The target was the bacterial UPF0235 protein XD97_0140: MLYIKEEKDEVFFKVRVQPRASKNQLAGLYGDAVKLRLTAPPVDGKANEACRDYLARLLRVPRAQVEVVSGLTGRNKLIKVTGLGIEAVLKALEFKKIKV

The starting design was a 90-residue minibinder: QEYIDNLNFSISQYIFVMRFQESLEKLVEAGKVKEAKAFIKEAIKAMSAEEKKVLKKYLKSFLEQNKGKKPEDEEEKELKKLYKEALKLL

The site lay mainly across the target's strands. Helix 1 of the binder rested on target F12, K14, S70 and L78, and reached toward the loop bearing T73 and R75. Helices 3 and 4 met the stretch around target Y30 and D32, while the binder's short first strand lay near the target's two termini. All structures and outcomes here were computed, and none was confirmed by experiment.

The first variant was Y3→N + E29→D + F62→W + N66→Q. Binder Y3 had packed against target I4, L90 and K97, and E29 had paired with target R75. On helix 3, F62 had rested on target Y30 and G31, and N66 had grazed G31. Introducing these swaps brought no predicted shift in binding, so the starting design remained the incumbent. D29 kept the salt bridge and Q66 stayed peripheral. N3 and W62 found no stable partner, suggesting that neither original ring was essential.

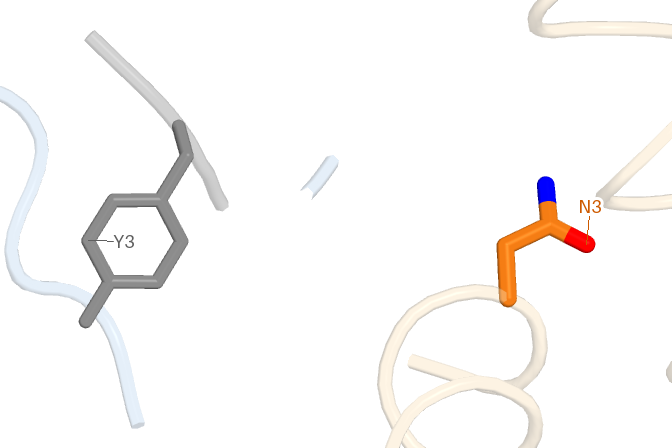
Y3→N, with the old binder laid onto the new pose and no target residue near enough to draw; close-ups show old side chains in gray, new ones in orange and target residues in blue. The close-ups each come from a single predicted structure, whose polar contacts are dashed; the text counts only contacts that most of the models share.

Y3→Q + F9→I + E29→D + L79→I revisited two of those positions, along with loop residue F9, which had brushed target Y3 and K5, and helix 4's L79, which had no steady partner. The predicted effect was that binding became neither stronger nor weaker. Q3 packed on target M1 and formed a backbone hydrogen bond with L2, while I9 made a backbone bond to target Y3. D29 held target R75, though binder E75 lost it, and I79 stayed unengaged. The new bonds may have offset the lost contacts.

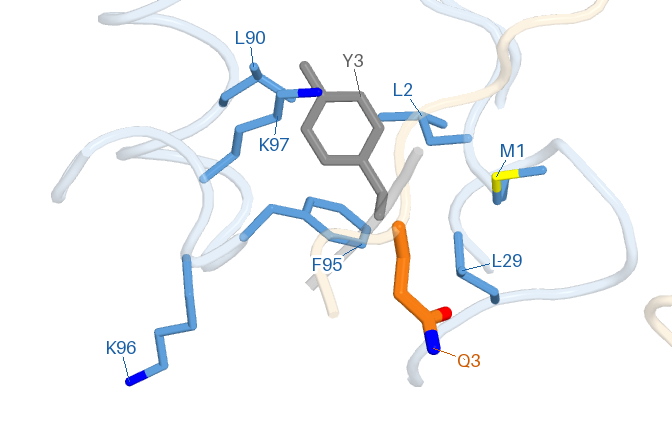
Y3→Q with target M1, L2, L90, F95 and K97.

N6→D added a charge to a binder loop residue that had only skimmed target M1. After this swap, the predicted affinity was about the same. D6 skimmed M1 too, apparently gaining nothing from its charge.

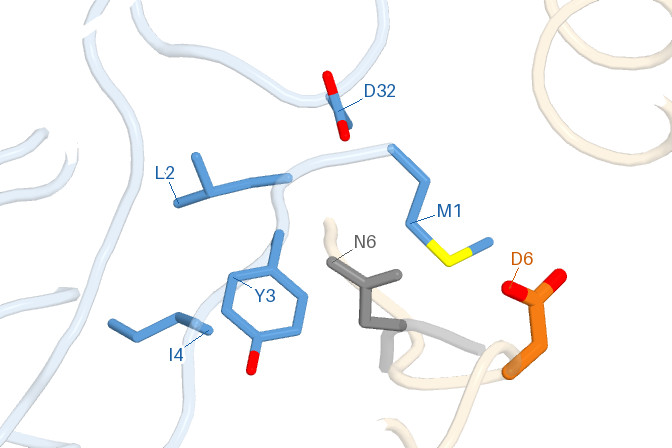
N6→D with target M1, L2, Y3, I4 and D32.

S10→T added a methyl group just before helix 1, where the serine had lightly touched target Y3 and K5. Relative to the incumbent, it was expected to bind about the same. T10 also reached target E7, but all these contacts were faint and presumably counted for little.

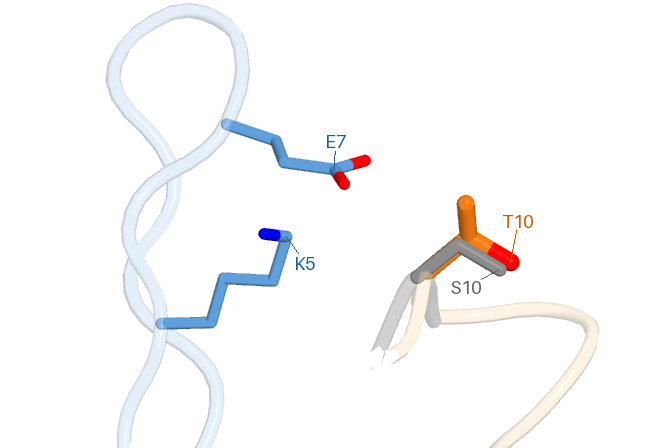
S10→T with target K5 and E7.

D5→I replaced a loop acid that had grazed target M1 and V100. Introducing it left predicted binding essentially unchanged. I5 packed against target I4 and K97, and the contacts did not explain why that brought no benefit.

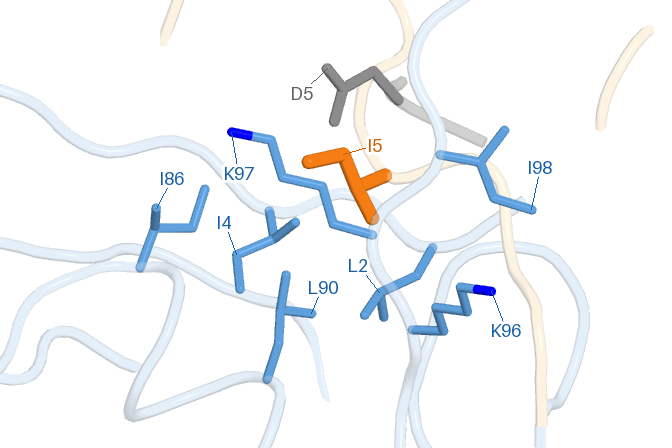
D5→I with target L2, I4, L90 and K97.

Y3→F + Y14→F + I15→L removed two hydroxyls and reshaped an aliphatic side chain. Binder Y3 had lain on target I4, L90 and K97. On helix 1, Y14 had packed against target Y3, K14, D32 and L78 and hydrogen-bonded to D32, while I15 had covered target S70 and L78. The modelled effect on binding was negligible. F3 retained only L90 and L15 only L78, but F14 kept all its packing, so that ring seemed able to serve without its hydrogen bond.

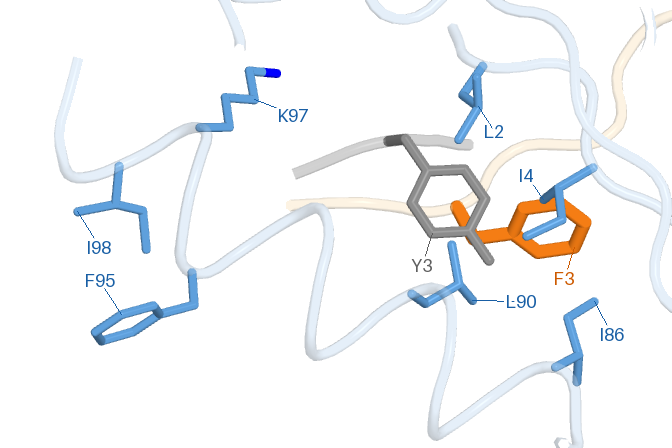
Y3→F with target I4, L90, F95 and K97.

E29→I removed the helix 1 acid that had paired with target R75. Afterward, the computed affinity was about the same. I29 had no lasting contact, and binder E22 gained a hydrogen bond to the backbone of target G74. The lost salt bridge was evidently dispensable, as solvent-exposed ones often are.

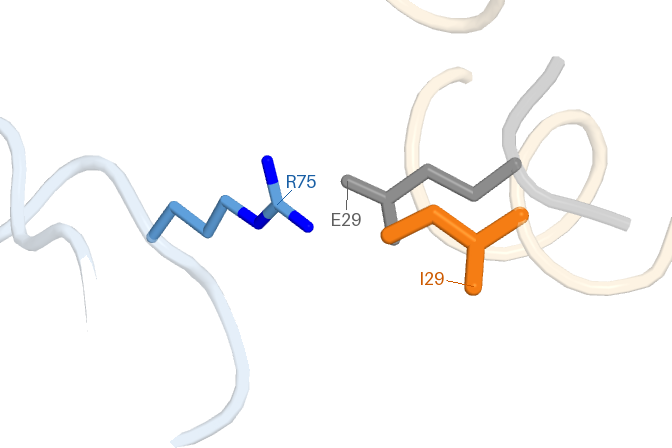
E29→I with target R75.

E2→P put proline into the binder's first strand, where glutamate had packed on target I98. This variant was predicted to bind about as well as the incumbent. P2 merely brushed target M1, suggesting that little depended on the glutamate.

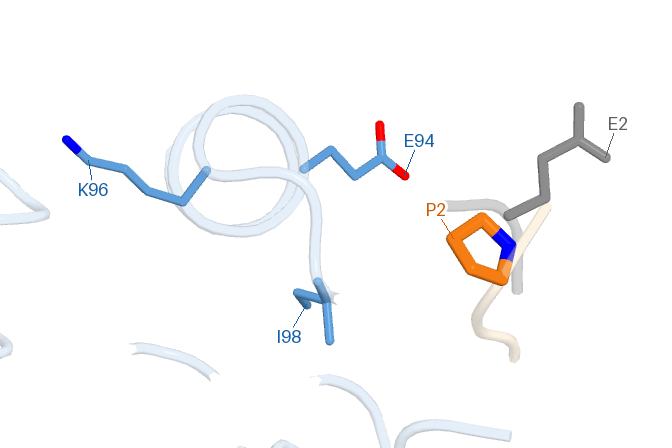
E2→P with target E94, K96 and I98.

Y14→F + Q21→M + E25→D + Y58→E altered a polar network. Binder Y14 had hydrogen-bonded to target D32, Q21 to target K14, and helix 3's Y58 to both, while E25 had engaged target R16 and N76. Introducing the set brought a predicted decline in binding, and it was dropped. F14 lost D32 and L78, M21 only grazed K14 and N76, and D25 kept the R16 salt bridge. E58 placed a negative charge beside target D32. Repulsion there and the lost bonds to K14 were plausible causes, though no swap was isolated.

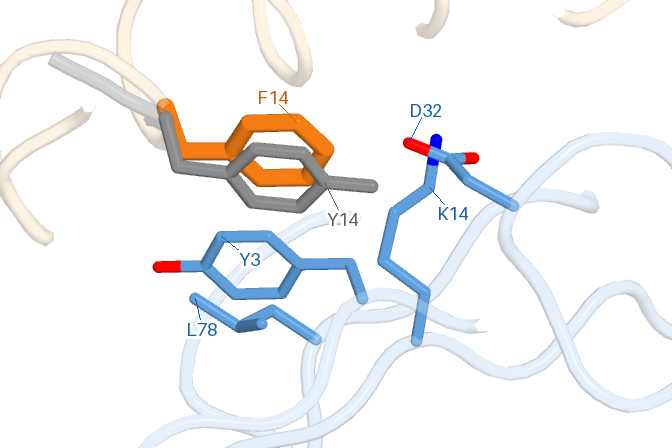
Y14→F with target Y3, K14, D32 and L78.

M18→I + F62→I + N66→T introduced three β-branched residues. Binder M18, in helix 1, had spanned target K14, S70, N76, K77 and L78, while F62 and N66 had faced the target's Y30–G31 stretch. The expected effect was no real change in binding. I18 reached only S70 and L78, I62 kept G31, and T66 packed on Y30. Binder E25 and E76 gained hydrogen bonds, which may have compensated for the narrower packing.

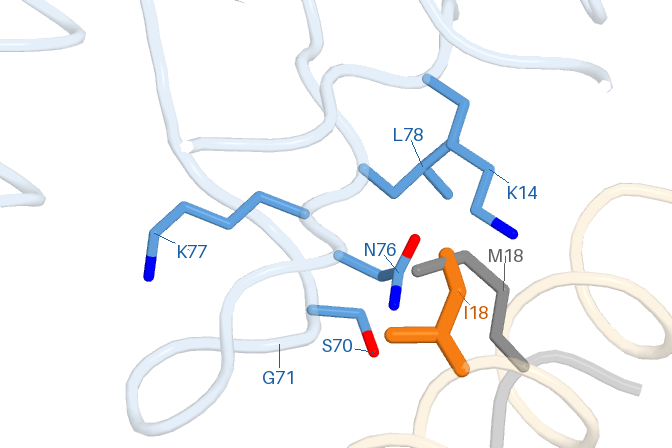
M18→I with target K14, S70, N76, K77 and L78.

Y3→W + M18→N + Q21→R + E22→R changed the first strand's tyrosine, the broadly packed methionine, and the binder's hydrogen-bonding partners for target K14 and T73. After these swaps, the predicted affinity was far lower, and the variant was discarded. No reliable bound arrangement emerged, so its contacts could not be read. Two arginines may have been repelled by a surface bearing target K14, R16 and R75, and asparagine may have suited the patch at target L78 poorly.

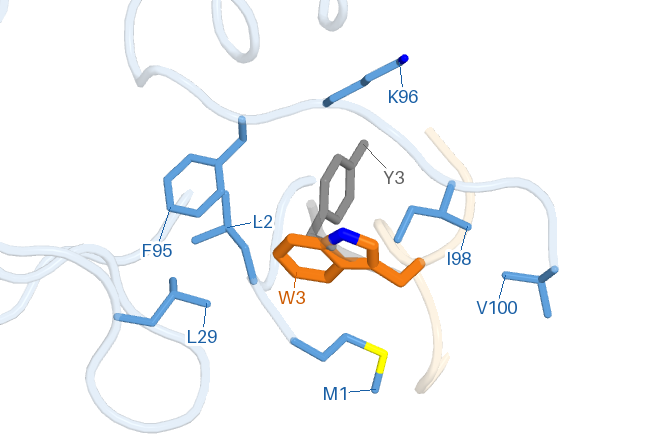
Y3→W, with the variant laid onto the earlier design's pose, beside target M1, L2, F95, K96 and I98.

L79→E put an acid on helix 4, where leucine had made no consistent target contact. This variant was predicted to bind better than the incumbent, and replaced it. E79 formed a salt bridge with target R16 and a hydrogen bond to target Y30. Elsewhere, binder E25 gained contacts with target G74 and R75, while binder K26 lost its bond to T73. Since isoleucine had found no partner at position 79, the gain plausibly came from offering a carboxylate to a basic surface.

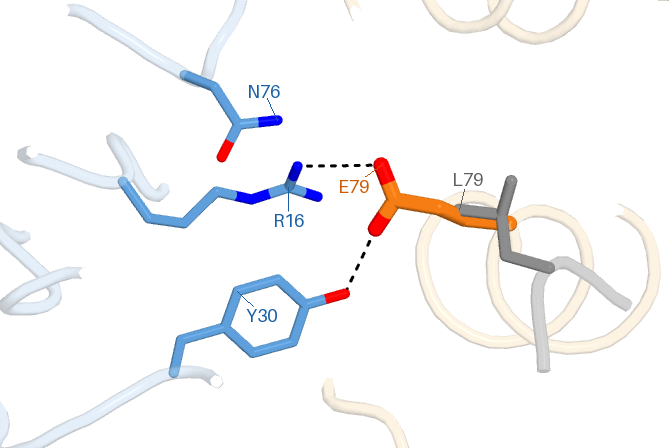
L79→E with target R16, Y30 and N76.

Y3→E + D5→N + M18→L + D73→F came next. In the new incumbent, binder Y3 and D5 only brushed the target's termini, M18 retained its broad packing, and loop residue D73 bonded to target Q18 and R75. Introducing the swaps lowered predicted binding, and they were not kept. E3 and N5 made backbone bonds with target L2, but L18 lost S70 and K77, and F73 merely packed on Q18. Because reduced packing had been tolerated with I18, losing the D73 acid was the likelier, though unproven, cause.

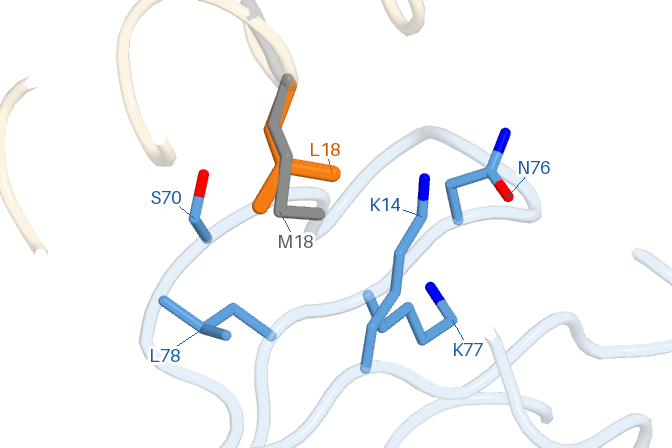
M18→L with target K14, S70, N76, K77 and L78.

L7→D + I11→L + I15→Y changed an unengaged loop leucine and two helix 1 residues. Binder I11 had packed on target Y3, K5, E7 and F12, and I15 now touched only target L78. The predicted effect was stronger binding, and this variant became the incumbent. D7 formed a salt bridge with target K5, L11 kept only F12, and Y15 spread across target V69, S70 and L78. The ring's wider coverage and the new charge pair could each have contributed.

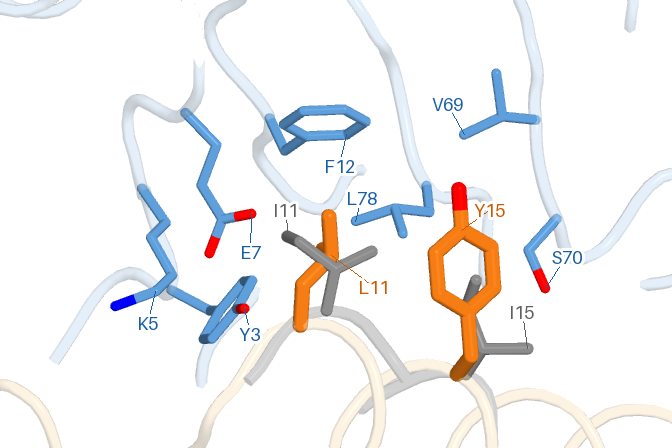
I11→L and I15→Y with target K5, F12, V69, S70 and L78.

E29→S shortened a binder side chain that by now only grazed target P42 and T73. After the swap, the modelled affinity was about the same. S29 had no steady partner, reinforcing the impression that this position mattered little.

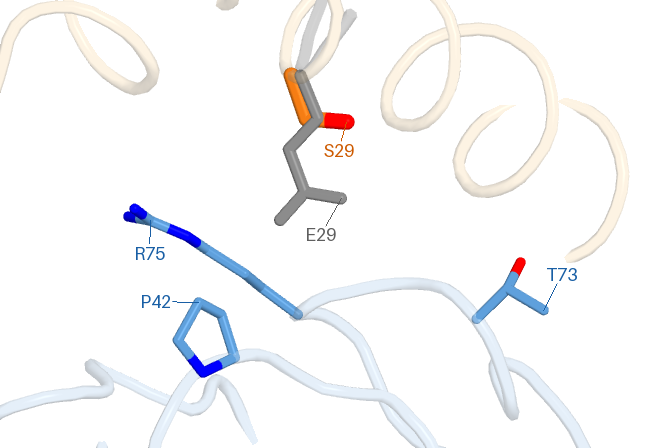
E29→S with target P42, T73 and R75.

E2→N changed the strand residue resting on target I98. Relative to the incumbent, it was expected to bind about the same, and was not retained. N2 only brushed I98, and binder Q1 and Y3 lost their backbone bonds to target K96. That these losses made no clear difference suggested a loosely held strand.

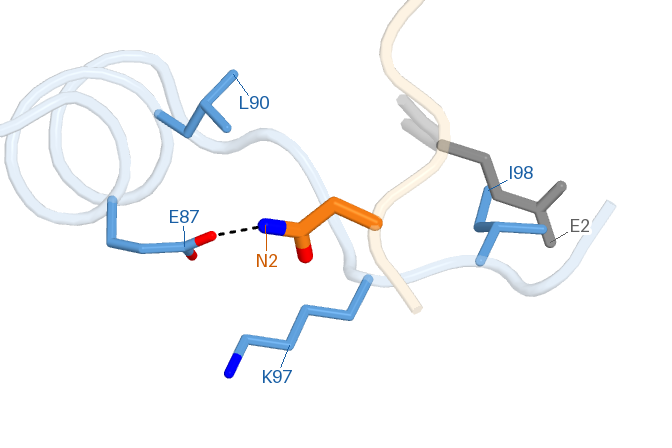
E2→N, with the old binder laid onto the new pose, beside target E87, L90, K97 and I98.

E2→N + D5→E + F62→L + N66→I combined that swap with others. Binder D5 had been paired with target K97, F62 had covered target Y30 and G31, and N66 had bonded to the G31 backbone. Introducing them improved predicted binding, making this the incumbent. N2 packed on I98, E5 kept the salt bridge, and L62 only skimmed target G31 and D32. Binder I66 and K69 packed on Y30, while binder E76 gained contact with target R16 and E25 lost its salt bridge there. Repacking around Y30 may have helped, though T66 had reached it without a net gain. E2→N had been neutral alone, and the other swaps could not be separated.

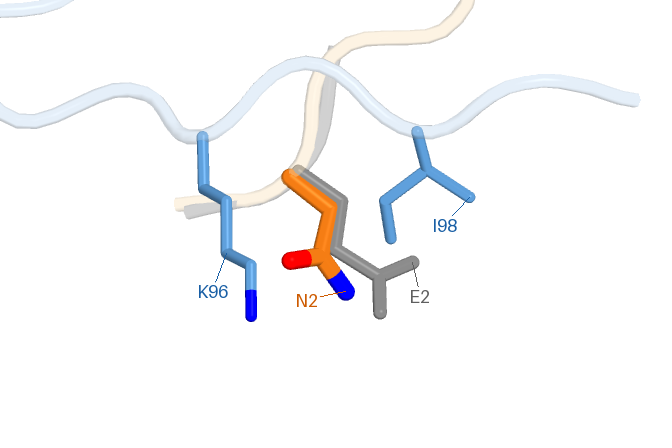
E2→N with target K96 and I98.

L11→V + Y58→E + E79→Q altered the binder's packing on target E7 and F12, its hydrogen bonds to target K14 and D32, and a salt bridge with target R16. The computed effect was weaker binding, so the incumbent stood. V11 gained contacts, but Q79 offered R16 only a hydrogen bond, and E58 again sat beside the like charge of D32. Both variants containing E58 had declined, which implicated it, although the lost charge at 79 could also have mattered.

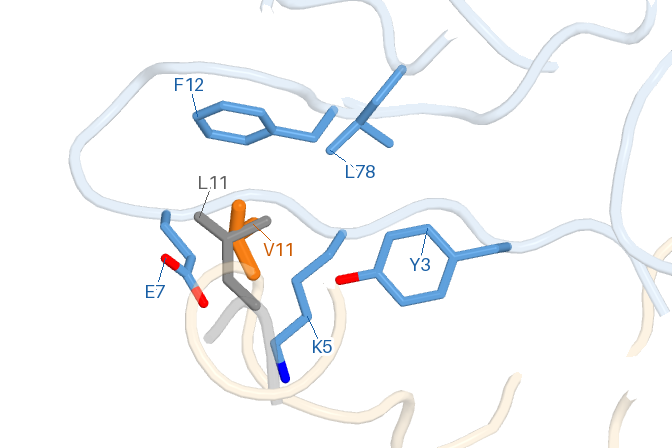
L11→V with target Y3, K5, E7, F12 and L78.

The best design carried E2→N + D5→E + L7→D + I11→L + I15→Y + F62→L + N66→I + L79→E. Its interface was modelled with confidence, and it was predicted to bind far better than the starting design.

Its sequence was: QNYIENDNFSLSQYYFVMRFQESLEKLVEAGKVKEAKAFIKEAIKAMSAEEKKVLKKYLKSLLEQIKGKKPEDEEEKEEKKLYKEALKLL

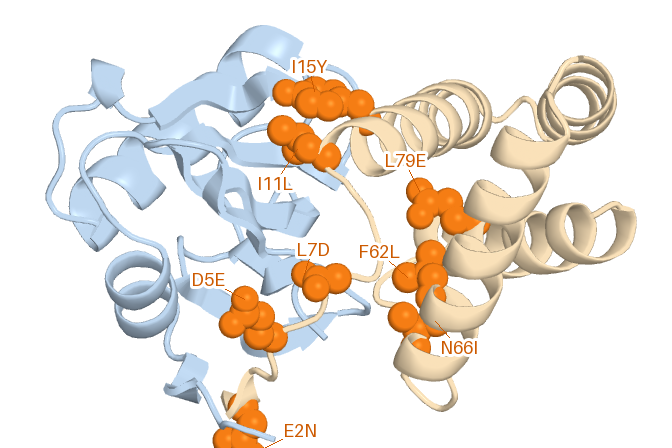
The final complex, with the target in pale blue, the binder in pale orange and side chains that differ from the start as orange spheres.

The predictions favored a nonpolar center on helix 1: a ring at binder position 14, tyrosine at 15 and a hydrophobic residue at 18, all meeting target L78, with an aliphatic residue at 11 against target F12. Around it, binder Q21 and Y58 supplied neutral hydrogen bonds to target K14, E22 and E25 held the target's 71–76 stretch, and I66 packed on target Y30. Acids at binder 72, 73, 75, 76 and 79 complemented target R16, K35, R37 and R75, with E79 the only gain traced to a single swap. Binder positions 2, 6, 10 and 29 appeared tolerant. On the evidence of combined swaps, the predictions argued against an acid at 58 beside target D32, against removing the acids at 73 or 79, and against arginines at 21 and 22 together with a polar residue at 18.